# Substitutions in a minibinder against a Tateyamaria glyoxalase superfamily protein

The target is a glyoxalase superfamily protein from Tateyamaria.

Target sequence: MLFHPAIPIFRCFDERLARDFYLGFLGFVETFAFRQDRDGPLCLGVQLGKCRLHLSEFFGDASPGGSIRIEMDDVHGFCAAVLAKDDPHARPEVQRQPWGMDDMTMSDPFGNRLIFCTDIPDGAG

Starting binder sequence: MRIKIFEEKGRILVHIDDGNRSLDNPPEGEEEKYSELKALIESYSENPASGLVYFEDEEEAEKYLEKALEILEKHGEKDVEIFVYKRR

In silico complex, binder last:
């Protein structure tokens, strides 16, 4: 029996805001889009590398204001890439944590938090 | 700062947004503003870092919005934009 990585579910409340932030700003790619009907709630599947998320307008799929940690190999490079975008509201910062990781915490348009984190190499310093 | 107002199943969700920066991570020099905003949010929510509060009553949401705007004005925020996202 083999379990694959979890897929977190975040609540979202506007399709355009969700697409602009996750696809346009952070560079996730869409894996699916599901609506129960034409005017109904959306569930948008998105992926960046091995990180998969479901962004759901469905009431009850998750509590609003979720939080996840996303391990990745170069949070400093990612922070620099985000800051280089022409967006006057993009203000993330990398913070060195006492447990041996560098964290960059970002908020999406709906109060969800994504904590991108990279291990601090031993012997590097 | 931006304030986004969403409506879902008769509830009103108010999100206070300072770009993509978490309210737990104030920029240097803005610590008091973030602390006061989080304290306001904490009186309505167990997750003040999210910047998100919901209301079942429009009148209570308006009172909350007034309090949030007072904090922002106190800290010199000149360009507070309010966006309303009504779904159906």
């Amino acid at each position: 029996m083999l379990f694959h990585p979890a897929i977190p579910i975040f609540r979202c409340f506007d399709e355009r805001l969700a697409r602009d932030f996750y696809l346009g700003f952070l560079g996730f790619v869409e894996t699916f889009a599901f609506r129960q009907d034409r005017d109904g709630p959306l569930c948008l599947g998105v992926q960046l590398g091995k990180c998969r998320l479901h962004l759901s307008e469905f009431f009850g799929d998750a509590s609003p204001g979720g939080s996840i940690r996303i391990e990745m190999d170069d949070v400093h490079g990612f922070c620099a890439a985000v800051l280089a975008k022409d967006d006057p509201h993009a203000r993330p910062e990398v913070q060195r944590q006492p447990w041996g990781m560098d964290d960059m915490t970002m908020s999406d348009p709906f109060g969800n938090r994504l904590i991108f984190c990279t291990d601090i190499p031993d012997g590097a310093g | 700062m931006r304030i986004k107002i969403f409506e879902e199943k008769g509830r009103i969700l108010v999100h206070i947004d300072d770009g993509n920066r978490s309210l737990d991570n104030p920029p240097e020099g803005e610590e008091e503003k973030y602390s006061e905003l989080k304290a306001l949010i904490e009186s309505y929510s167990e997750n003040p870092a999210s910047g998100l509060v919901y209301f079942e009553d429009e009148e209570e949401a308006e009172k909350y919005l007034e309090k949030a705007l007072e904090i922002l004005e106190k800290h010199g925020e000149k360009d507070v934009e309010i966006f309303v996202y009504k779904r159906r």

The structures here are computed models, and every effect on binding is a prediction drawn from them, not a measurement.

## The first strand and the binder's loops

The first variant changes binder Phe6 to Gln, and is predicted to destabilize the complex severely. In the starting design, Phe6 projects from the first strand onto a hydrophobic patch made of target Phe13, Leu17 and Phe110. With glutamine, the binder cannot be placed reliably on the target, so the new contacts are unknown. A polar amide is presumably a poor replacement for a ring that covers these nonpolar side chains. The starting design remains the parent sequence, on which the next variant is built.

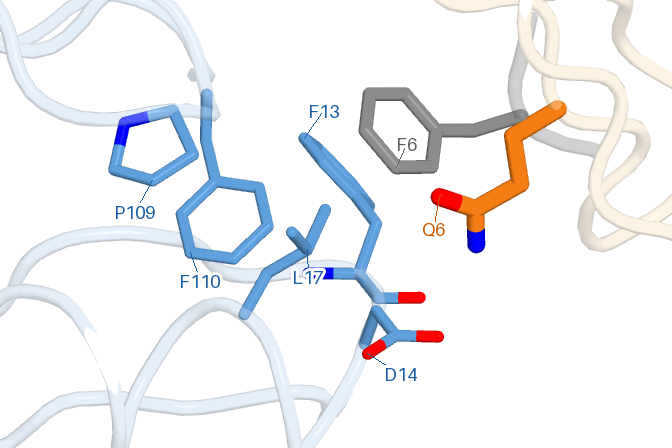
Binder Phe6 to Gln, overlaid on the parent's pose near target Phe13, Leu17 and Phe110, with the old side chain gray, the new one orange and target residues blue. Throughout, dashed lines are the polar contacts of just the one model drawn; some don't hold up in repeat predictions, and the text doesn't count them.

Changing binder Gly19 to Arg is predicted to be neutral. This loop glycine only grazes target His89, whereas arginine lies against target Pro88, His89 and Ala90. A salt bridge also appears between binder Arg88 and target Asp39, but binder Asn20 loses its backbone hydrogen bond to target His89. The gains and the loss may offset each other, and the substitution is not kept.

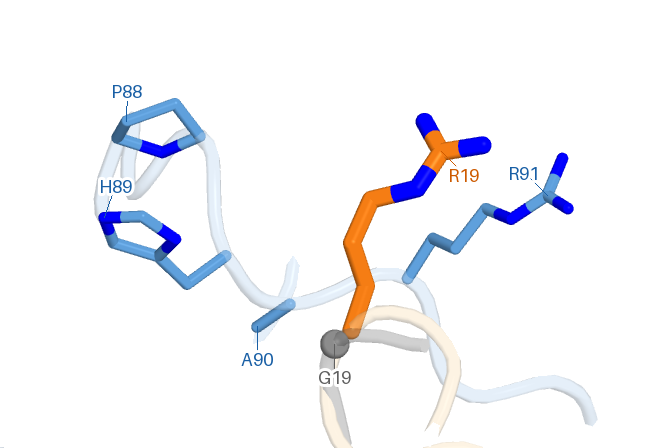
Binder Gly19 to Arg beside target Pro88, His89, Ala90 and Arg91.

A variant combining binder Lys9 to Tyr and Glu30 to Ile ranks worse than the parent sequence. Both positions lie in loops. Lys9 rests against target Phe59, while the tyrosine only skims target Asp39, Gly40 and Pro41. Glu30 forms a salt bridge with target Arg91, and isoleucine finds no lasting contact in its place. Binder Asp18 loses its own bridge to that arginine as well. Each substitution gives up an interaction for little in return, so either could be responsible.

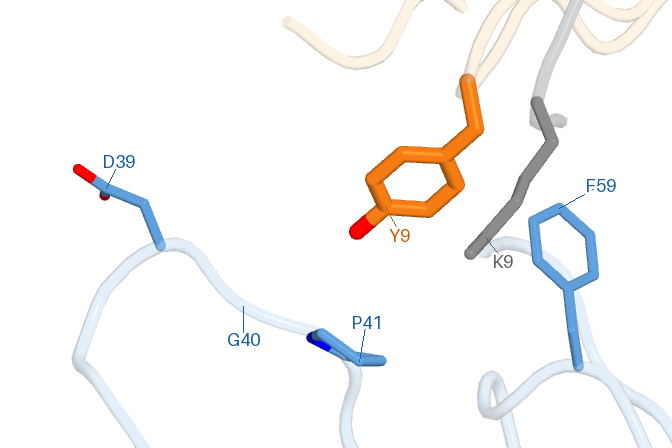
Binder Lys9 to Tyr with target Asp39, Gly40, Pro41 and Phe59.

## The target surface from Thr105 to Arg113

For binder Ser22 to Arg, the predicted effect is negative. The small loop serine sits against target Thr105, but the arginine lies along target Arg113, bringing positive charges together. Repulsion is a likely cost, and the disturbance seems to spread: binder Lys9 leaves target Phe59, and binder Asp18 loses its salt bridge to target Arg91. The parent sequence stays as it was.

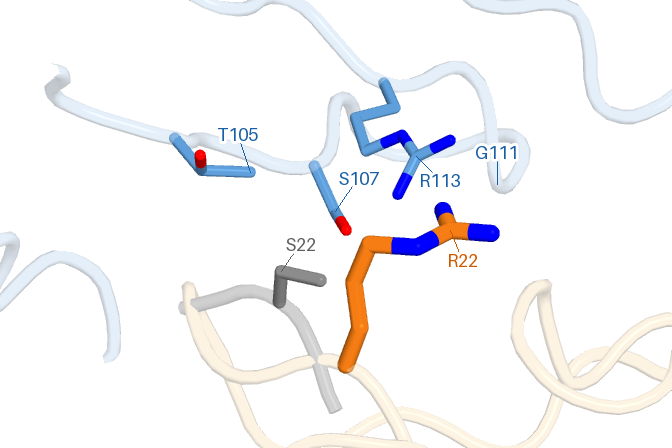
Binder Ser22 to Arg near target Thr105, Ser107, Gly111 and Arg113.

Together, binder His15 to Asn and Ser22 to Pro are predicted to stabilize the complex. On the second strand, asparagine keeps the histidine's hydrogen bond to the backbone of target Pro109, although it gives up the packing against target Pro109, Phe110 and Gly111. Proline keeps the serine's contact with target Thr105 and extends it to Met106 and Arg113. Nearby, binder Gly19 gains a backbone hydrogen bond with target Arg91.

Proline adds uncharged surface and restricts the backbone, which may settle the loop against the target, but the two contributions cannot be separated. Both substitutions enter the parent sequence.

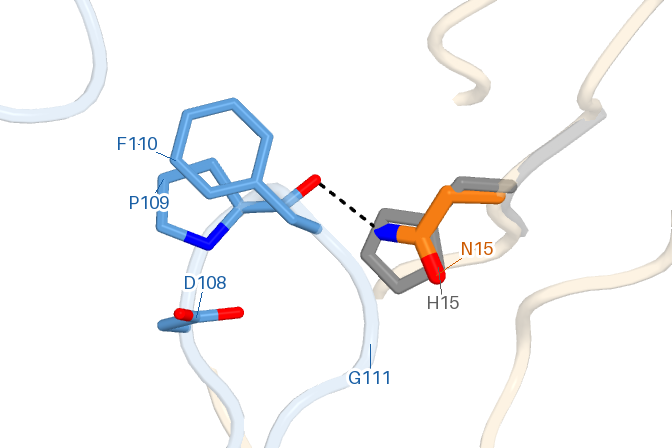
Binder His15 to Asn beside target Asp108, Pro109, Phe110 and Gly111.

## The edges of the interface

The next variant carries binder Arg2 to Asn, Pro27 to Asp and Leu52 to Tyr, and is predicted to be strongly deleterious. Shortening Arg2 on the first strand nearly removes its contact with target His89. In the loops, Pro27 had only brushed target Arg91, and aspartate now puts a negative charge near target Glu93. Tyr52 keeps the leucine's contact with target Pro64, hydrogen bonds to its backbone and reaches target Gly65.

Target Arg91 also loses its hydrogen bond with binder Gly19 and its salt bridge with binder Glu30. These losses and the repulsion plausibly outweigh whatever the tyrosine adds, and none of the substitutions is retained.

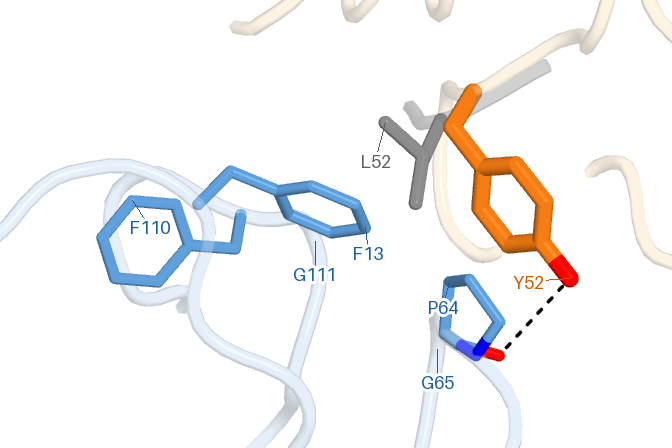
Binder Leu52 to Tyr with target Pro64 and Gly65, and nearby Phe13, Phe110 and Gly111.

Pairing binder Glu30 to Leu with Tyr85 to Phe ranks far worse. Leucine cannot form the salt bridge to target Arg91 and hardly reaches that residue. On the fourth strand, phenylalanine lies against target Asp14 and Leu17 just as tyrosine did, though without the polar hydroxyl. Binder Asn20 shifts its packing from target Met106 to Phe21, and binder Ser50 loses a hydrogen bond to the backbone of target Gly111. Losing the salt bridge with nothing to replace it may contribute, but the contacts do not fully explain so large a drop.

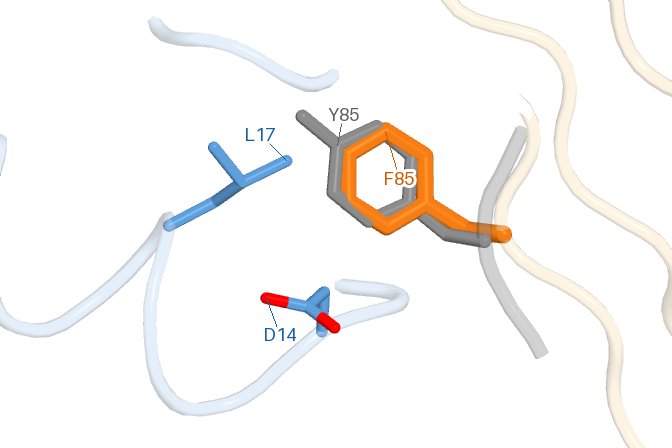
Binder Tyr85 to Phe against target Asp14 and Leu17.

## Around target Phe21, His89 and Pro109

On its own, binder Asn20 to Tyr is predicted to be beneficial. The loop asparagine touches target Met106 and hydrogen bonds to the backbone of target Ser107. Tyrosine preserves the backbone pairing with Ser107 and reaches into a pocket lined by target Phe21, Phe25, His89, Ala90 and Met106, while also hydrogen bonding to target Asp87. A large ring with a polar tip appears to fill this mostly nonpolar space more completely than a short amide can. Tyr20 is carried forward.

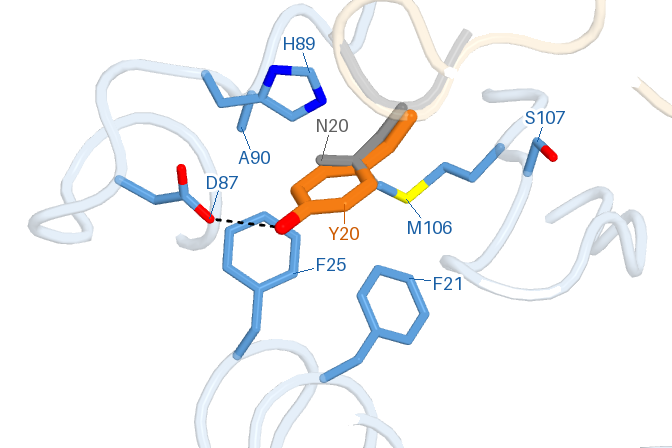
Binder Asn20 to Tyr among target Phe21, Phe25, Asp87, His89, Ala90, Met106 and Ser107.

Binder Asn15 to Phe, Glu70 to Ser and Tyr85 to Leu are predicted to be damaging as a set. Phe15 trades the hydrogen bond to target Pro109 for packing across target Pro109, Phe110 and Gly111. Position 70, on the binder's second helix, has no persistent target contact with either side chain. Leu85 largely loses the contact that the tyrosine ring made with target Asp14 and Leu17, and binder Tyr20 loses its hydrogen bond to target Asp87. The thinner packing at position 85 is a plausible cause, though it is not isolated here.

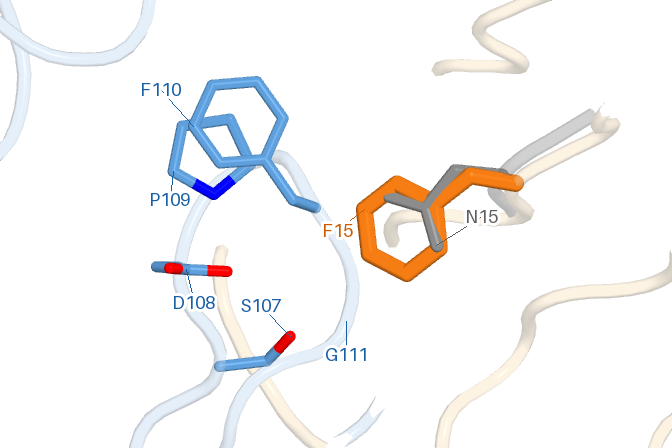
Binder Asn15 to Phe, from the triple substitution, beside target Ser107 through Gly111.

The predicted effect of binder Arg2 to His, Gly19 to Tyr and Tyr20 to Asn is negative. His2 does not maintain the arginine's contact with target His89. Tyr19 leans on target Arg91 but lacks the backbone hydrogen bonds that glycine made to target His89 and Arg91. Asn20 still pairs with target Ser107 and touches Phe21, yet leaves the rest of the pocket. A tyrosine one position earlier thus does not take over the contacts of Tyr20, which probably explains part of the decline. The parent sequence is unchanged.

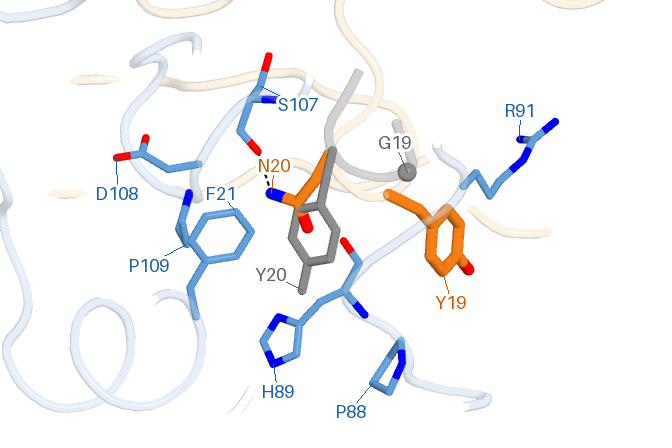
Binder Tyr20 to Asn and Gly19 to Tyr near target Phe21, His89, Arg91 and Ser107.

Tested alone, binder Asn15 to Phe is predicted to be tolerated, with no clear gain, and is not adopted. The ring again covers target Pro109, Phe110 and Gly111 at the expense of the hydrogen bond to Pro109, apparently an even exchange. This suggests that the earlier triple variant containing Phe15 suffered from Leu85, Ser70 or the combination. Leu85 is the likelier cause, since that position meets the target.

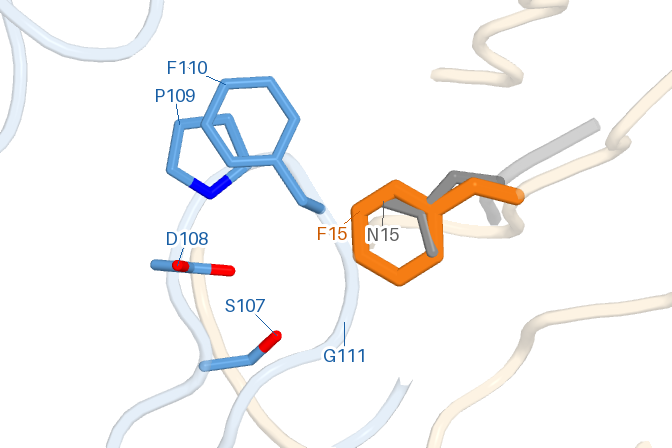
Binder Asn15 to Phe as a single substitution, beside target Ser107 through Gly111.

Binder Arg2 to His by itself ranks about level with the parent sequence. Here the histidine keeps the arginine's contact with target His89 and adds a hydrogen bond to it, without a predicted advantage. The decline of the earlier variant containing His2 therefore more likely arose at binder positions 19 and 20. Arg2 stays.

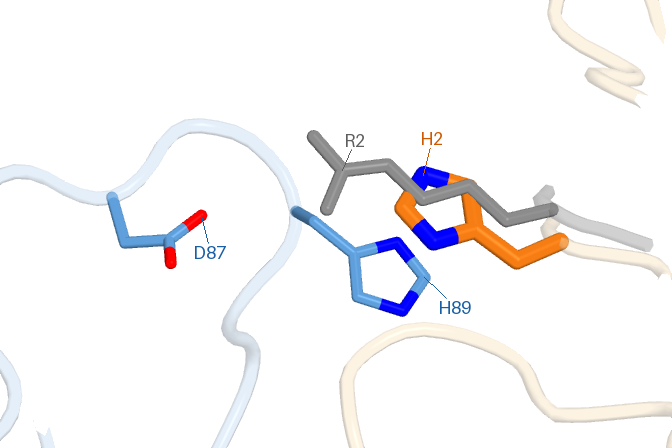
Binder Arg2 to His near target Asp87 and His89.

## The binder's tail and sheet

Near the binder's C terminus, Arg87 to Gln is predicted to be deleterious. Neither side chain holds a stable contact with the target in this comparison. Elsewhere, binder Ser50 goes from hydrogen bonding with target Gly111 to simply touching it. The substitution removes a positive charge, but the contacts offer no clear explanation, and the arginine is kept.

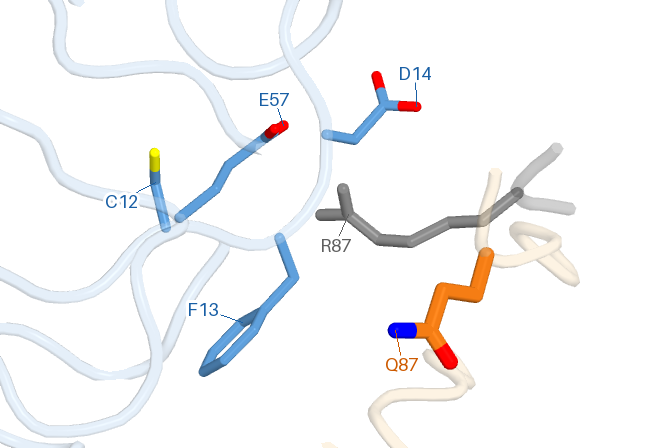
Binder Arg87 to Gln with target Cys12, Phe13, Asp14 and Glu57.

A variant with binder Lys4 to Asn, Asn15 to Phe and Leu72 to Ala is predicted to be advantageous. On the first strand, Lys4 lay against target Leu17 and Pro109, whereas Asn4 hydrogen bonds to the Pro109 backbone. Phe15 gives up its predecessor's bond to that backbone and covers target Pro109, Phe110 and Gly111. Position 72, in the binder's second helix, has no regular target contact before or after.

Since Phe15 alone was predicted to be neutral, one reading is that Asn4 takes over the hydrogen bond, giving this target loop both a polar partner and an aromatic cover. A contribution from Ala72 cannot be excluded. All three substitutions pass into the parent sequence.

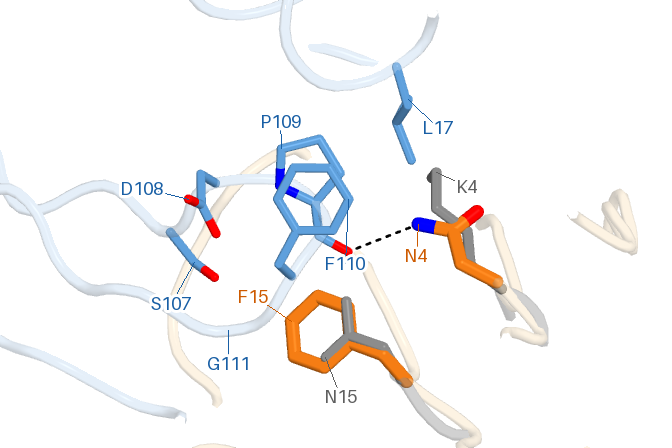
Binder Asn15 to Phe and Lys4 to Asn with target Leu17 and Ser107 through Gly111.

## Around target Arg91 and Glu93

Binder Glu30 to Phe with Lys33 to Arg is predicted to be neutral. Phenylalanine replaces the salt bridge to target Arg91 with packing against it, a contact that suits an aromatic ring and a flat, positive side chain. On the binder's first helix, Lys33 had placed a like charge near Arg91, and Arg33 no longer does. The bridge thus seems replaceable when other changes compensate, which the isoleucine and leucine variants may have lacked. Neither substitution is kept.

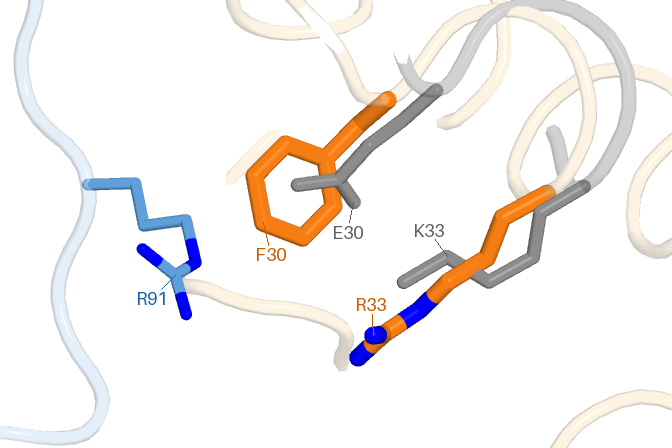
Binder Glu30 to Phe and Lys33 to Arg around target Arg91.

Changing binder Phe15 to Pro and Arg21 to Gln is predicted to destabilize the complex greatly. Of the residues the ring covered, proline touches only target Phe110, and its lack of a backbone NH may also disrupt the second strand. In the loop, Arg21 lay against target Arg91, hydrogen bonded to its backbone and formed a salt bridge with target Glu93. The shorter, neutral glutamine makes only glancing contact there, and binder Gly19 loses its hydrogen bond to target His89. Either substitution could account for much of the loss, and both are discarded.

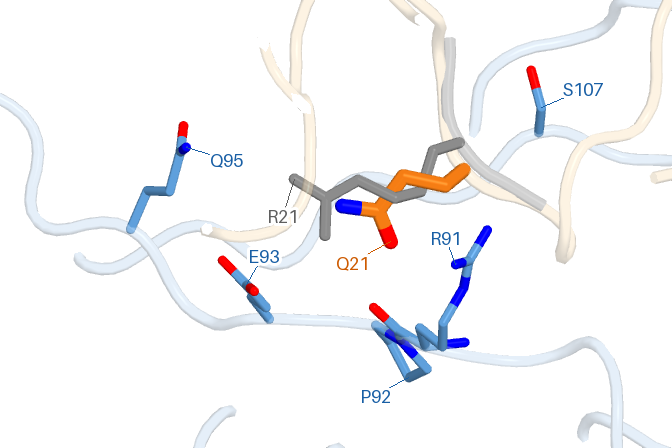
Binder Arg21 to Gln near target Arg91, Pro92, Glu93, Gln95 and Ser107.

## What the target wants from a binder

The best design overall carries Lys4 to Asn, His15 to Phe (by way of Asn), Asn20 to Tyr, Ser22 to Pro and Leu72 to Ala. It ranks far better than the starting design, and its interface is modelled with confidence.

Final binder sequence: MRINIFEEKGRILVFIDDGYRPLDNPPEGEEEKYSELKALIESYSENPASGLVYFEDEEEAEKYLEKALEIAEKHGEKDVEIFVYKRR

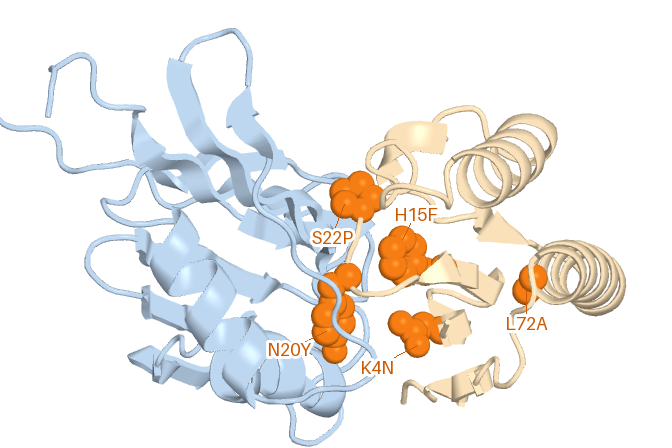
The whole final complex, with the target pale blue, the binder pale orange and the side chains that differ from the start as orange spheres.

The predictions favor aromatic side chains on the target's nonpolar surfaces. The clearest cases are binder Phe6, against target Phe13, Leu17 and Phe110, and binder Tyr20, in the pocket beside target Phe21, Phe25 and Met106. Evidence from combined substitutions also favors Phe15 together with Asn4 at the target's Pro109 loop, a compact, uncharged Pro22 near target Thr105 and Arg113, and keeping Tyr85 beside target Asp14 and Leu17.

Around these anchors, the favored design pairs its backbone at Gly19 and Tyr20 with that of target Arg91 and Ser107, and it matches the target's charges. Binder Arg21 faces target Glu93, binder Asp18 and Glu30 face target Arg91, and binder Glu8 and Asp24 face target Arg11 and Arg113, although Glu30 is the only one of these acids that was varied.

The predictions argue against a polar amide at binder position 6, a small side chain at 20 and a positive charge at 22. Less directly, they disfavor an acid at 27, proline in the strand at 15, and giving up a salt bridge at 21 or 30 with no contact to replace it. They also favor keeping binder Arg87, for reasons the contacts leave open.